A nanobody against deoxycytidine kinase

The starting design was a 124-residue nanobody that set all three of its CDR loops against deoxycytidine kinase, an enzyme of nucleoside salvage. All structures and binding effects described here were computed, and none was measured. Residues are numbered sequentially along each chain, not by an antibody scheme.

Target sequence: MATPPKRSCPSFSASSEGTRIKKISIEGNIAAGKSTFVNILKQLCEDWEVVPEPVARWCNVQSTQDEFEELTMSQKNGGNVLQMMYEKPERWSFTFQTYACLSRIRAQLASLNGKLKDAEKPVLFFERSVYSDRYIFASNLYESECMNETEWTIYQDWHDWMNNQFGQSLELDGIIYLQATPETCLHRIYLRGRNEEQGIPLEYLEKLHYKHESWLLHRTLKTNFDYLQEVPILTLDVNEDFKDKYESLVEKVKEFLSTL

Starting nanobody: EVQLVESGGGLVKPGGSLRLSCAASGFTLEYYPMAWFRQAPGKEREFVSAILYGGSTYYADSVKGRFTISRDNAKNSLYLQMNSLRAEDTAVYYCAALTTPFAAYGREKRYSYWGQGTLVTVSS

Backbone model:
């Protein structure tokens, strides 16, 4: 053995592969800073990995920056369905939400069987979750009449069934909520420069913000997943530049993980 | 209550200029993509121009180089400067605010708030 393993991660234990790996969802409004935040976390410990959300990859304008790697079936079909959403959301919202959630489940399951199998204290960070898929984004599309009553009913039935099939293996051990005002998110969308996002109005960000607050801050949103009521939530105010708060946020995350 | 009120329409000779105004109340105009649409008699409403939160502007091919969209955030107002006017520019012009996240600025179904319109007539 040439070099001993790095020992910078907090201590915890697990009894099976899904239970051994701590699963933490990182939640937040569009452009709240999730990508910056997850990149910081990934660099802190070799036993920590991130499962990016599929929709964020589909929204990337220029895949030329990712030319060294092959596109997955999810990325190829996701690009197509995203374009269909932009052109006719009232027709394609059900298809889009279903494929986004399916792609997420596949990616999360693949990561459980991936790099962390040899890790001593594995943590898997999910960039959003199946719960935000349904209770934030799909719910908003239904309320905006982009899915009719039948489509919404089928989506919820499908979502319940899919998540019952995977049982405890993807259940969350904790949630980190990156809290930012809708105005901060709007400004960060502009700075991020993704062409497809430049038309997002403040009212939409306000609707999403309200749903996040109801679910994660006030905890008044009801779900079909009773265990979520007991899942610990760390709320981080990310309105300020991460450069000025980097070390404080990291310490809060380490503290949070130590209690799980 | 959200309101958009257009003004500045009128009769102008070909080659002339006109400036349309749109006063917004009940929301902060800067935070929404704003657009001008127009509808000529007997025709479908068509996209003219849009301006986004960060100031980026878009124009229909038929008006590029002749029309300039702008806004004044302090007055919560949107403007359309129309130069080198032609007879085919004759239409009712509408101010609109985009409220959905799907970036199809030329699709009128994406706009939830509309003004009443102001008539522009280009005639010799």
């Amino acid at each position: 053995m040439a070099t001993p393993p790095k020992r910078s991660c907090p201590s915890f234990s697990a009894s099976s592969e899904g239970t051994r790996i701590k699963k933490i969802s990182i939640e937040g409004n569009i452009a709240a800073g999730k990508s910056t935040f997850v990149n910081i976390l990934k660099q802190l410990c070799e036993d920590w990995e991130v499962v990016p959300e599929p929709v964020a990859r589909w929204c990337n304008v220029q895949s030329t920056q990712d030319e060294f790697e092959e596109l997955t079936m999810s990325q190829k079909n996701g690009g197509n369905v995203l374009q269909m959403m932009y052109e006719k959301p009232e027709r394609w919202s059900f298809t889009f939400q279903t494929y986004a959630c399916l792609s997420r489940i596949r990616a999360q399951l693949a990561s459980l069987n991936g790099k962390l199998k040899d890790a001593e204290k594995p943590v898997l960070f999910f960039e959003r979750s199946v719960y935000s898929d349904r209770y934030i984004f799909a719910s908003n599309l239904y309320e905006s009449e982009c899915m009719n009553e039948t489509e919404w009913t089928i989506y919820q039935d499908w979502h319940d069934w899919m998540n019952n099939q995977f049982g405890q293996s993807l259940e969350l051990d904790g949630i980190i909520y990156l809290q930012a005002t809708p105005e901060t998110c709007l400004h960060r969308i502009y700075l991020r420069g993704r062409n497809e996002e430049q038309g997002i109005p403040l009212e939409y960000l306000e609707k999403l913000h309200y749903k996040h607050e109801s679910w994660l801050l006030h905890r008044t949103l009801k779900t079909n997943f009773d265990y979520l009521q007991e899942v610990p939530i760390l709320t981080l105010d990310v309105n300020e530049d991460f450069k000025d708060k980097y070390e404080s946020l990291v310490e809060k995350v380490k503290e949070f993980l130590s209690t799980l | 209550e959200v309101q958009l009120v257009e003004s500045g329409g009128g009769l102008v000779k070909p080659g002339g200029s006109l400036r349309l105004s749109c006063a917004a109340s009940g929301f902060t105009l800067e935070y929404y993509p704003m657009a001008w649409f127009r509808q000529a008699p007997g025709k479908e409403r068509e996209f003219v121009s849009a301006i986004l939160y960060g100031g980026s502007t878009y124009y229909a091919d038929s008006v590029k180089g002749r029309f300039t969209i702008s806004r004044d955030n302090a007055k919560n107002s949107l403007y359309l400067q129309m130069n080198s006017l032609r007879a085919e520019d004759t239409a009712v012009y509408y101010c609109a605010a985009l409220t959905t996240p799907f970036a199809a600025y030329g699709r009128e179904k994406r706009y939830s708030y509309w003004g009443q319109g102001t008539l522009v007539t280009v005639s010799s």

CDR1 lay across target Leu186, Gly199 and Pro201 to Glu203, while CDR2 met target Leu186, His187, Tyr190 and Gln198. CDR3 spanned two patches, one formed by target Gly199, Glu203 and Tyr204, the other running from target Met85 to Glu90. Each round altered the best design so far, called the parent.

Round 1 made p.Leu98Lys in CDR3, where the leucine had only grazed target Gly199 and Pro201. The substitution was predicted to be advantageous and was carried forward. The lysine hydrogen-bonded to the backbone of target Gly199, although binder Phe102 lost contact with target Tyr86. A long side chain ending in an amine probably suited a backbone carbonyl that leucine could not engage.

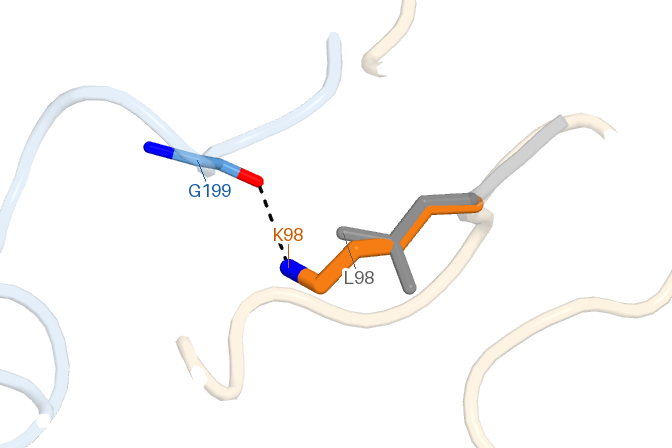
Binder p.Leu98Lys, with the old side chain in gray, the new one in orange and target Gly199 in blue. These views use one predicted model apiece and draw its polar contacts as dashes; the discussion ignores those that don't recur across predictions.

Round 2 tried p.Thr100Tyr, at another CDR3 residue that brushed target Gly199 and Pro201. The variant underperformed badly in silico and was dropped. The tyrosine hydrogen-bonded to the backbone of target Ser144 and rested against target Cys146, added contacts that did not explain the decline.

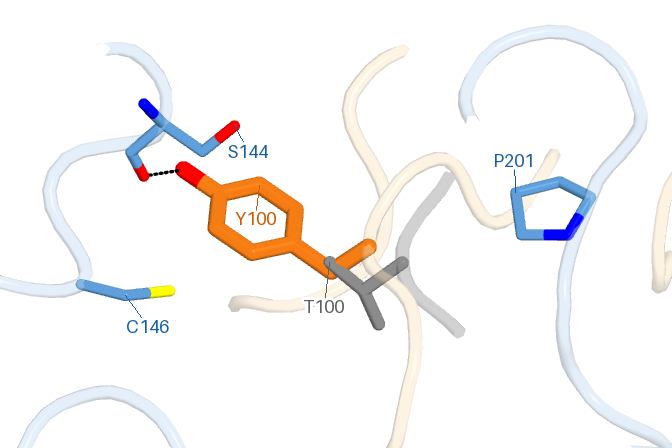
Binder p.Thr100Tyr beside target Ser144, Cys146 and Pro201.

Round 3 combined p.Tyr53Gln + p.Thr99Lys + p.Ala103Leu + p.Ala104Leu. In CDR2, Tyr53 had lain against target Leu186 and Tyr190 and hydrogen-bonded to target His187. In CDR3, Thr99 had skimmed target Pro201 and Glu203, Ala103 had skimmed target Tyr86 and Glu196, and the Ala104 backbone had bonded to target Tyr86. The set was predicted to be severely damaging and was discarded. No reliable binding arrangement emerged, so the lost ring could not be separated from the added bulk or charge.

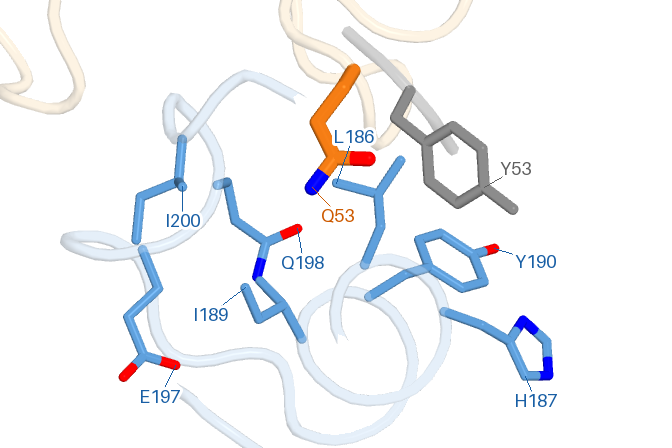
Binder p.Tyr53Gln among target residues including Leu186, His187 and Tyr190.

Round 4 introduced p.Phe102Val + p.Arg110Val in CDR3. The phenylalanine had nestled against target Met85, Pro89 and Leu141. The arginine had bonded to the backbone of target Glu87, leaned on Pro89 and formed a salt bridge with Glu90. This variant was expected to be a much weaker binder, and the parent stayed. Binder Val102 reached only target Pro89, Val110 held no lasting contact, and binder Tyr113 lost its hydrogen bond to target Glu203. Valine was probably too short at one or both sites.

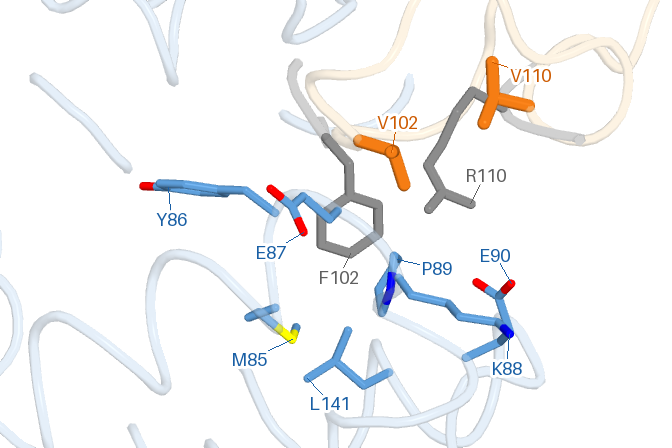
Binder p.Phe102Val + p.Arg110Val facing target Met85 to Glu90 and Leu141.

Round 5 paired p.Ala103Gly + p.Arg110Tyr. The alanine had lightly touched target Tyr86 and Glu196, and the arginine had engaged target Glu87, Pro89 and Glu90. The pair outperformed the parent by a wide margin in silico and replaced it. Binder Gly103 formed a backbone-to-backbone hydrogen bond with target Tyr86, while Tyr110 covered target Pro89 and hydrogen-bonded to Glu90. Binder Tyr32, Thr99 and Pro101 gained contact with target Leu202, Glu203 and Pro201, respectively, though binder Lys98 lost its hydrogen bond. Glycine may have let the loop settle closer, but neither substitution was tested alone.

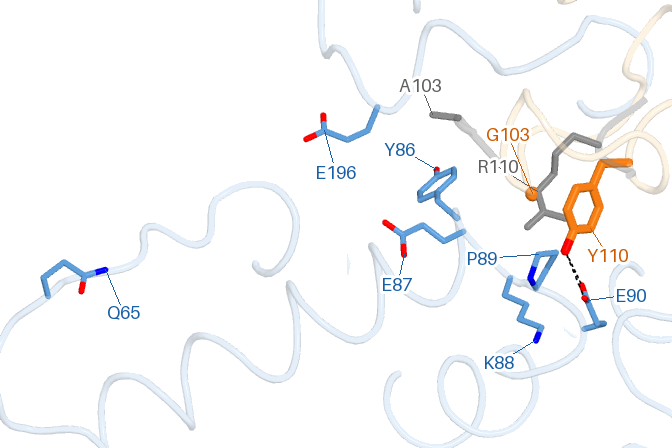
Binder p.Ala103Gly + p.Arg110Tyr near target Tyr86 to Glu90 and Glu196.

Round 6 brought p.Leu52Ile + p.Thr99Tyr + p.Tyr105Phe + p.Tyr110Arg. In CDR2, Leu52 had touched target Gln198 and Gly199. In CDR3, Thr99 had met target Glu203, Tyr105 had grazed target Gly199, and Tyr110 had held target Pro89 and Glu90. The combination was predicted to be advantageous and became the parent.

Binder Ile52 retained target Gln198, Tyr99 lay against target Glu203, Phe105 settled onto target Gly199, and Arg110 recovered its earlier contacts. Binder Tyr31 reached target Glu183, and Gly103 bonded further to target Tyr86. Meanwhile binder Phe102, Lys109 and Tyr113 lost their links to target Tyr204, Glu90 and Glu203, respectively. Better aromatic packing may have outweighed those losses, but no single substitution could be credited.

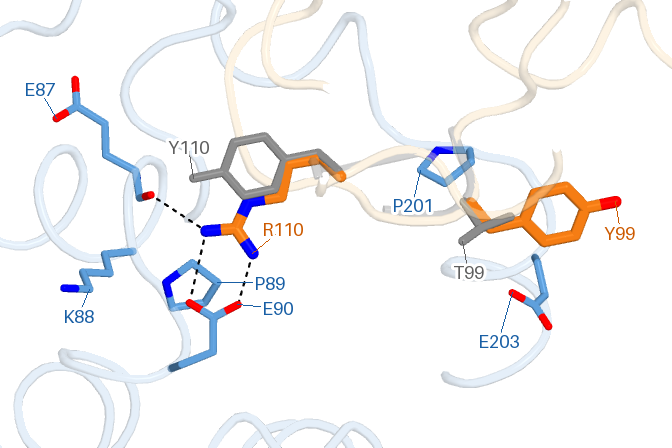
Binder p.Thr99Tyr + p.Tyr110Arg near target Glu87 to Glu90, Pro201 and Glu203, with the earlier binder laid onto the variant's pose.

Round 7 tested p.Pro101Trp in CDR3, where the proline had fitted against target Ile200, Pro201 and Tyr204. The result was expected to be a far weaker binder and was set aside. It could not be placed on the target with confidence. Tryptophan was plausibly too large, and the loop may also have needed proline's rigidity.

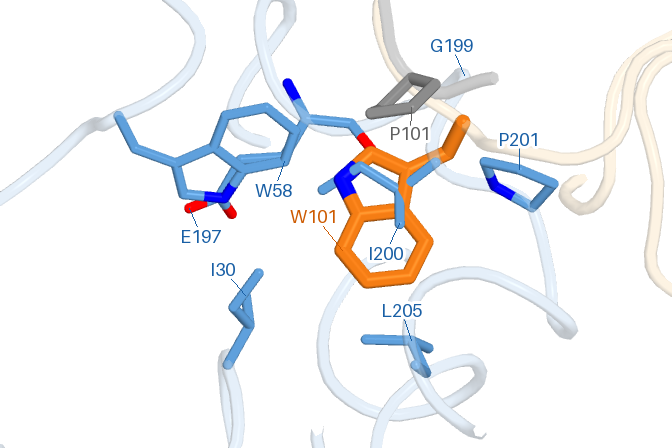
Binder p.Pro101Trp laid onto the parent's pose, near target Gly199, Ile200, Pro201 and Leu205.

Round 8 restored two starting residues with p.Tyr99Thr + p.Gly103Ala. The tyrosine had contacted target Glu203, and the glycine backbone had bonded to target Tyr86. In silico the pair greatly underperformed the parent, which was retained. No dependable complex was modelled. A methyl group at binder position 103 may have hindered the close approach, though losing the tyrosine could also have mattered.

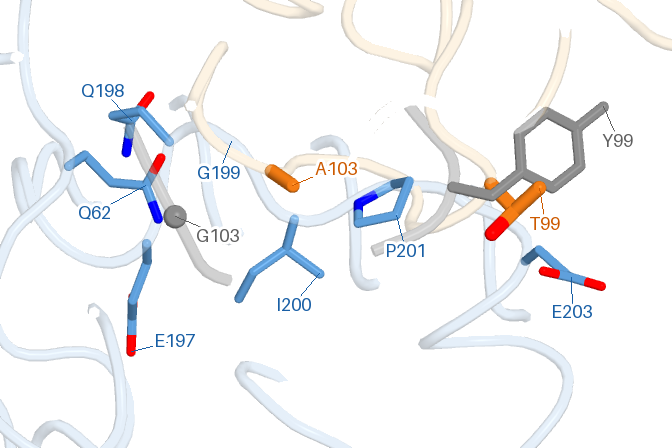
Binder p.Tyr99Thr + p.Gly103Ala laid onto the parent's pose, near target Glu197 to Pro201 and Glu203.

Round 9 applied p.Tyr31Asp + p.Tyr58Trp + p.Gly103Leu + p.Phe105Leu. In CDR1, Tyr31 had covered target Glu183, Leu186 and Leu202, sharing a backbone hydrogen bond with the last. Tyr58 in CDR2 had no steady partner, while binder Gly103 and Phe105 had met target Tyr86 and Gly199, respectively. Predicted to be highly damaging, the set was rejected. Its placement was uncertain, but an aspartate near an acid and two leucines was one plausible liability, and bulk at binder position 103 another.

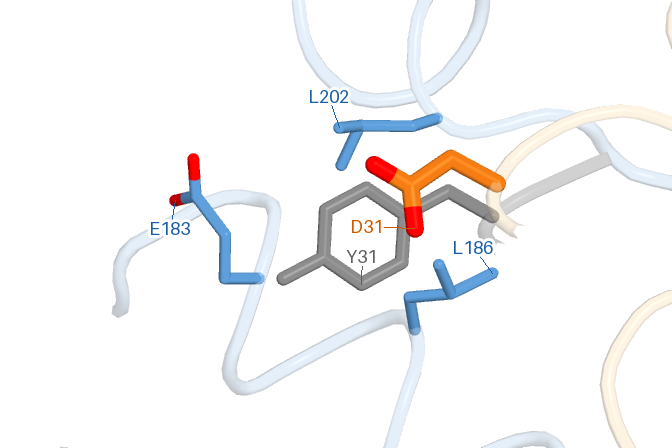
Binder p.Tyr31Asp beside target Glu183, Leu186 and Leu202.

Round 10 made p.Tyr99Thr + p.Arg110Tyr, replacing the ring against target Glu203 and the arginine at target Glu87, Pro89 and Glu90. A much weaker binder was expected, and the parent stood. Binder Thr99 still touched target Glu203, and Tyr110 engaged target Pro89 and Glu90. Binder Lys109 and Tyr113 regained their polar links, but Tyr32 lost a hydrogen bond to the target Glu203 backbone, and Gly103 lost its added bond to target Tyr86. Binder Ile52 and Phe105 were still present, so they apparently could not deliver the round 6 gain by themselves.

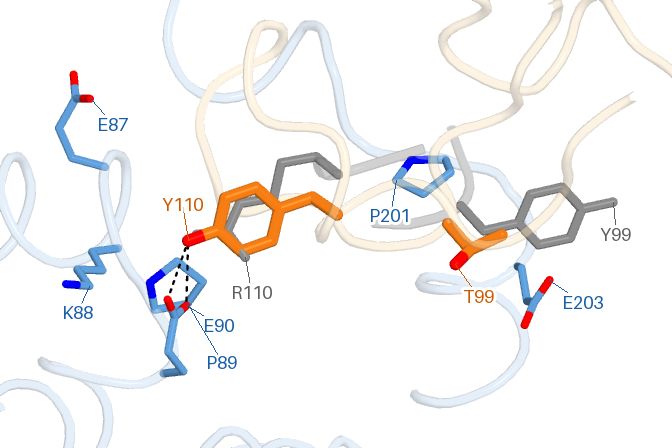
Binder p.Tyr99Thr + p.Arg110Tyr with target Glu87 to Glu90, Pro201 and Glu203.

Round 11 examined p.Pro33Ser + p.Arg110Tyr. The CDR1 proline had rested on target Gly199 and Pro201, and the arginine had held target Glu87, Pro89 and Glu90. The variant underperformed heavily in silico and was not kept. No trustworthy binding geometry was found. Serine may have removed a rigid nonpolar contact, but the simultaneous loss of arginine left the cause open.

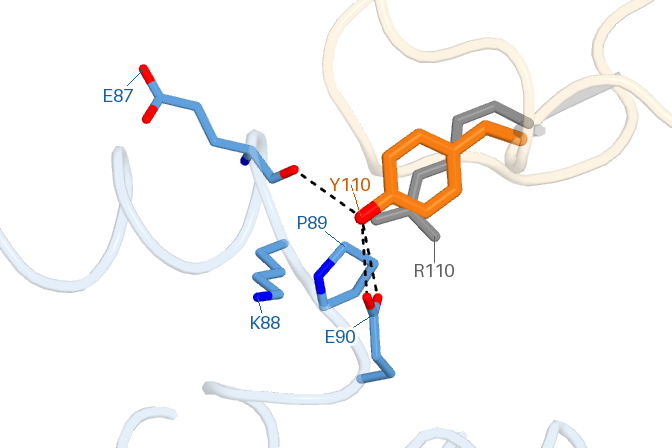
Binder p.Arg110Tyr beside target Glu87, Lys88, Pro89 and Glu90.

Round 12 made the single substitution p.Phe105Ser, where the ring had lain over target Gly199. It was predicted to be strongly damaging, so the phenylalanine stayed. The variant found no well-defined position on the target. Glycine leaves its backbone open to a flat ring, and a small polar serine probably could not cover that surface.

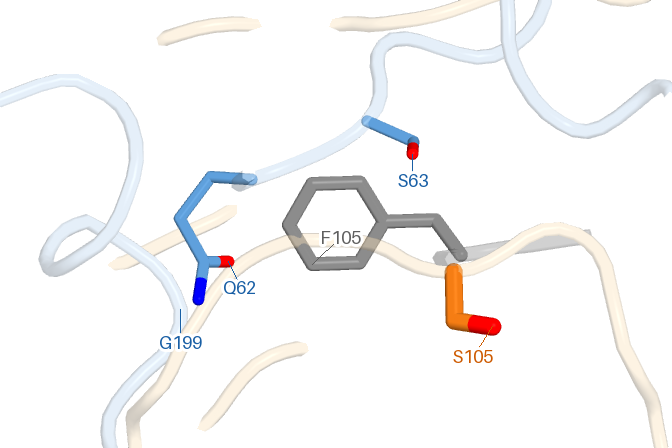
Binder p.Phe105Ser laid onto the parent's pose, near target Gln62, Ser63 and Gly199.

Round 13 removed one hydroxyl and added another through p.Tyr53Phe + p.Phe105Tyr. Binder Tyr53 had contacted target Leu186, His187 and Tyr190, hydrogen-bonding to the histidine, and Phe105 had covered target Gly199. The variant was expected to be a far weaker binder and was dropped. Both rings kept their neighbours, but the bond to target His187 vanished and binder Tyr31 lost target Glu183. The missing bond, the cost of accommodating the new hydroxyl, or both may have been responsible.

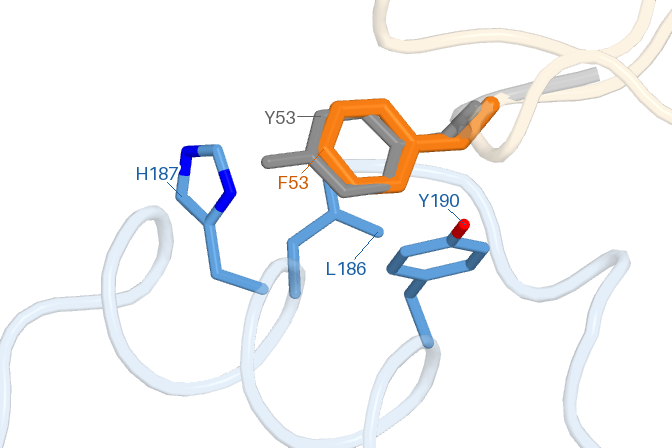
Binder p.Tyr53Phe against target Leu186, His187 and Tyr190.

Round 14 tried p.Tyr58Arg, at a CDR2 position without persistent target contact. It was predicted to be tolerated, performing about the same as the parent, which was kept. The arginine found no steady partner either, probably explaining the lack of effect.

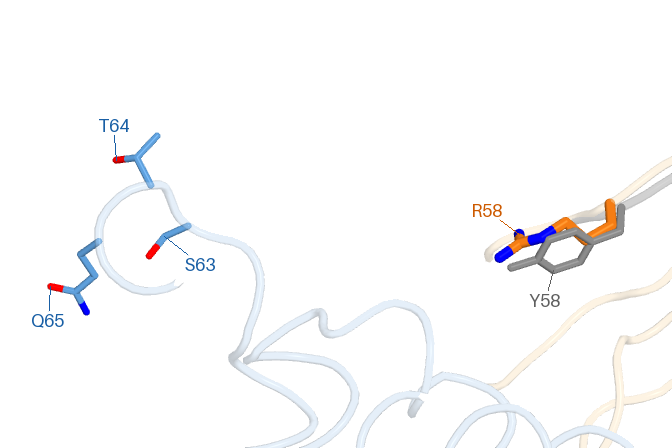
Binder p.Tyr58Arg with target Ser63, Thr64 and Gln65.

Round 15 combined p.Gly103Ala + p.Arg110Asn. The glycine had hydrogen-bonded to target Tyr86, and the arginine had spanned target Glu87, Pro89 and Glu90. The pair sharply underperformed in silico and was discarded. Binder Ala103 merely brushed target Tyr86, and Asn110 made no lasting contact. Binder Pro101 came away from target Ile200 and Pro201, while Lys98 regained its bond to target Gly199. This suggested that CDR3 had shifted, though either substitution could have moved it.

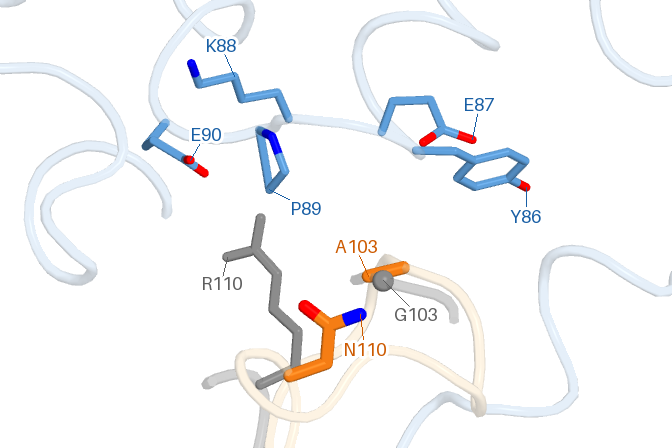
Binder p.Gly103Ala + p.Arg110Asn beside target Tyr86 to Glu90.

The best design overall came from round 6 and carried p.Leu52Ile + p.Leu98Lys + p.Thr99Tyr + p.Ala103Gly + p.Tyr105Phe. Its interface was modelled with confidence, and it was expected to be a much stronger binder than the starting nanobody.

Final nanobody: EVQLVESGGGLVKPGGSLRLSCAASGFTLEYYPMAWFRQAPGKEREFVSAIIYGGSTYYADSVKGRFTISRDNAKNSLYLQMNSLRAEDTAVYYCAAKYTPFGAFGREKRYSYWGQGTLVTVSS

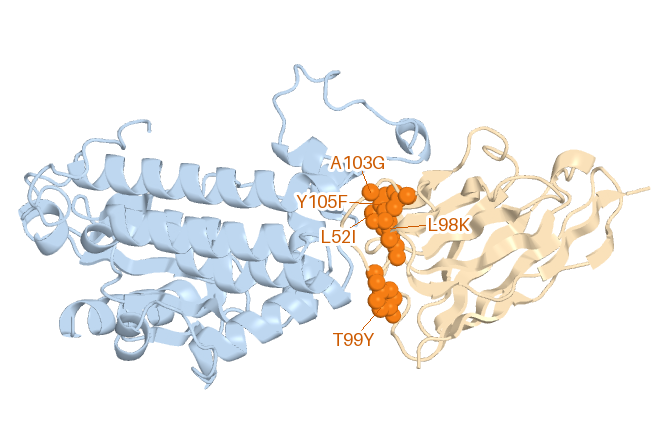
The whole final complex, with the target in pale blue, the binder in pale orange and the side chains that differ from the start as orange spheres.

For this target, the predictions favored rings along the surface from target Glu183 to Tyr204. Binder Tyr31 covered target Leu186 and Leu202, Tyr32 and Tyr99 met target Glu203, and Tyr53 offered both a ring and a hydroxyl to target His187. Compact prolines at binder positions 33 and 101 sat against target Pro201, with Phe105 over target Gly199 and Ile52 beside target Gln198. On the patch from target Met85 to Glu90, they favored a large hydrophobic side chain at binder position 102, glycine at 103 for backbone bonding, and a residue at 110 long enough to bond with target Glu90, which was arginine in the best design.

The predictions argued most directly against tyrosine at binder position 100, tryptophan at 101 and serine at 105, each tested alone. They also disfavored side chains at 103, short residues at 102 and 110, and replacing Tyr31, Pro33, Tyr53 or Tyr99, although that evidence came only from combined substitutions. Binder position 58 accepted arginine with no clear predicted gain or loss.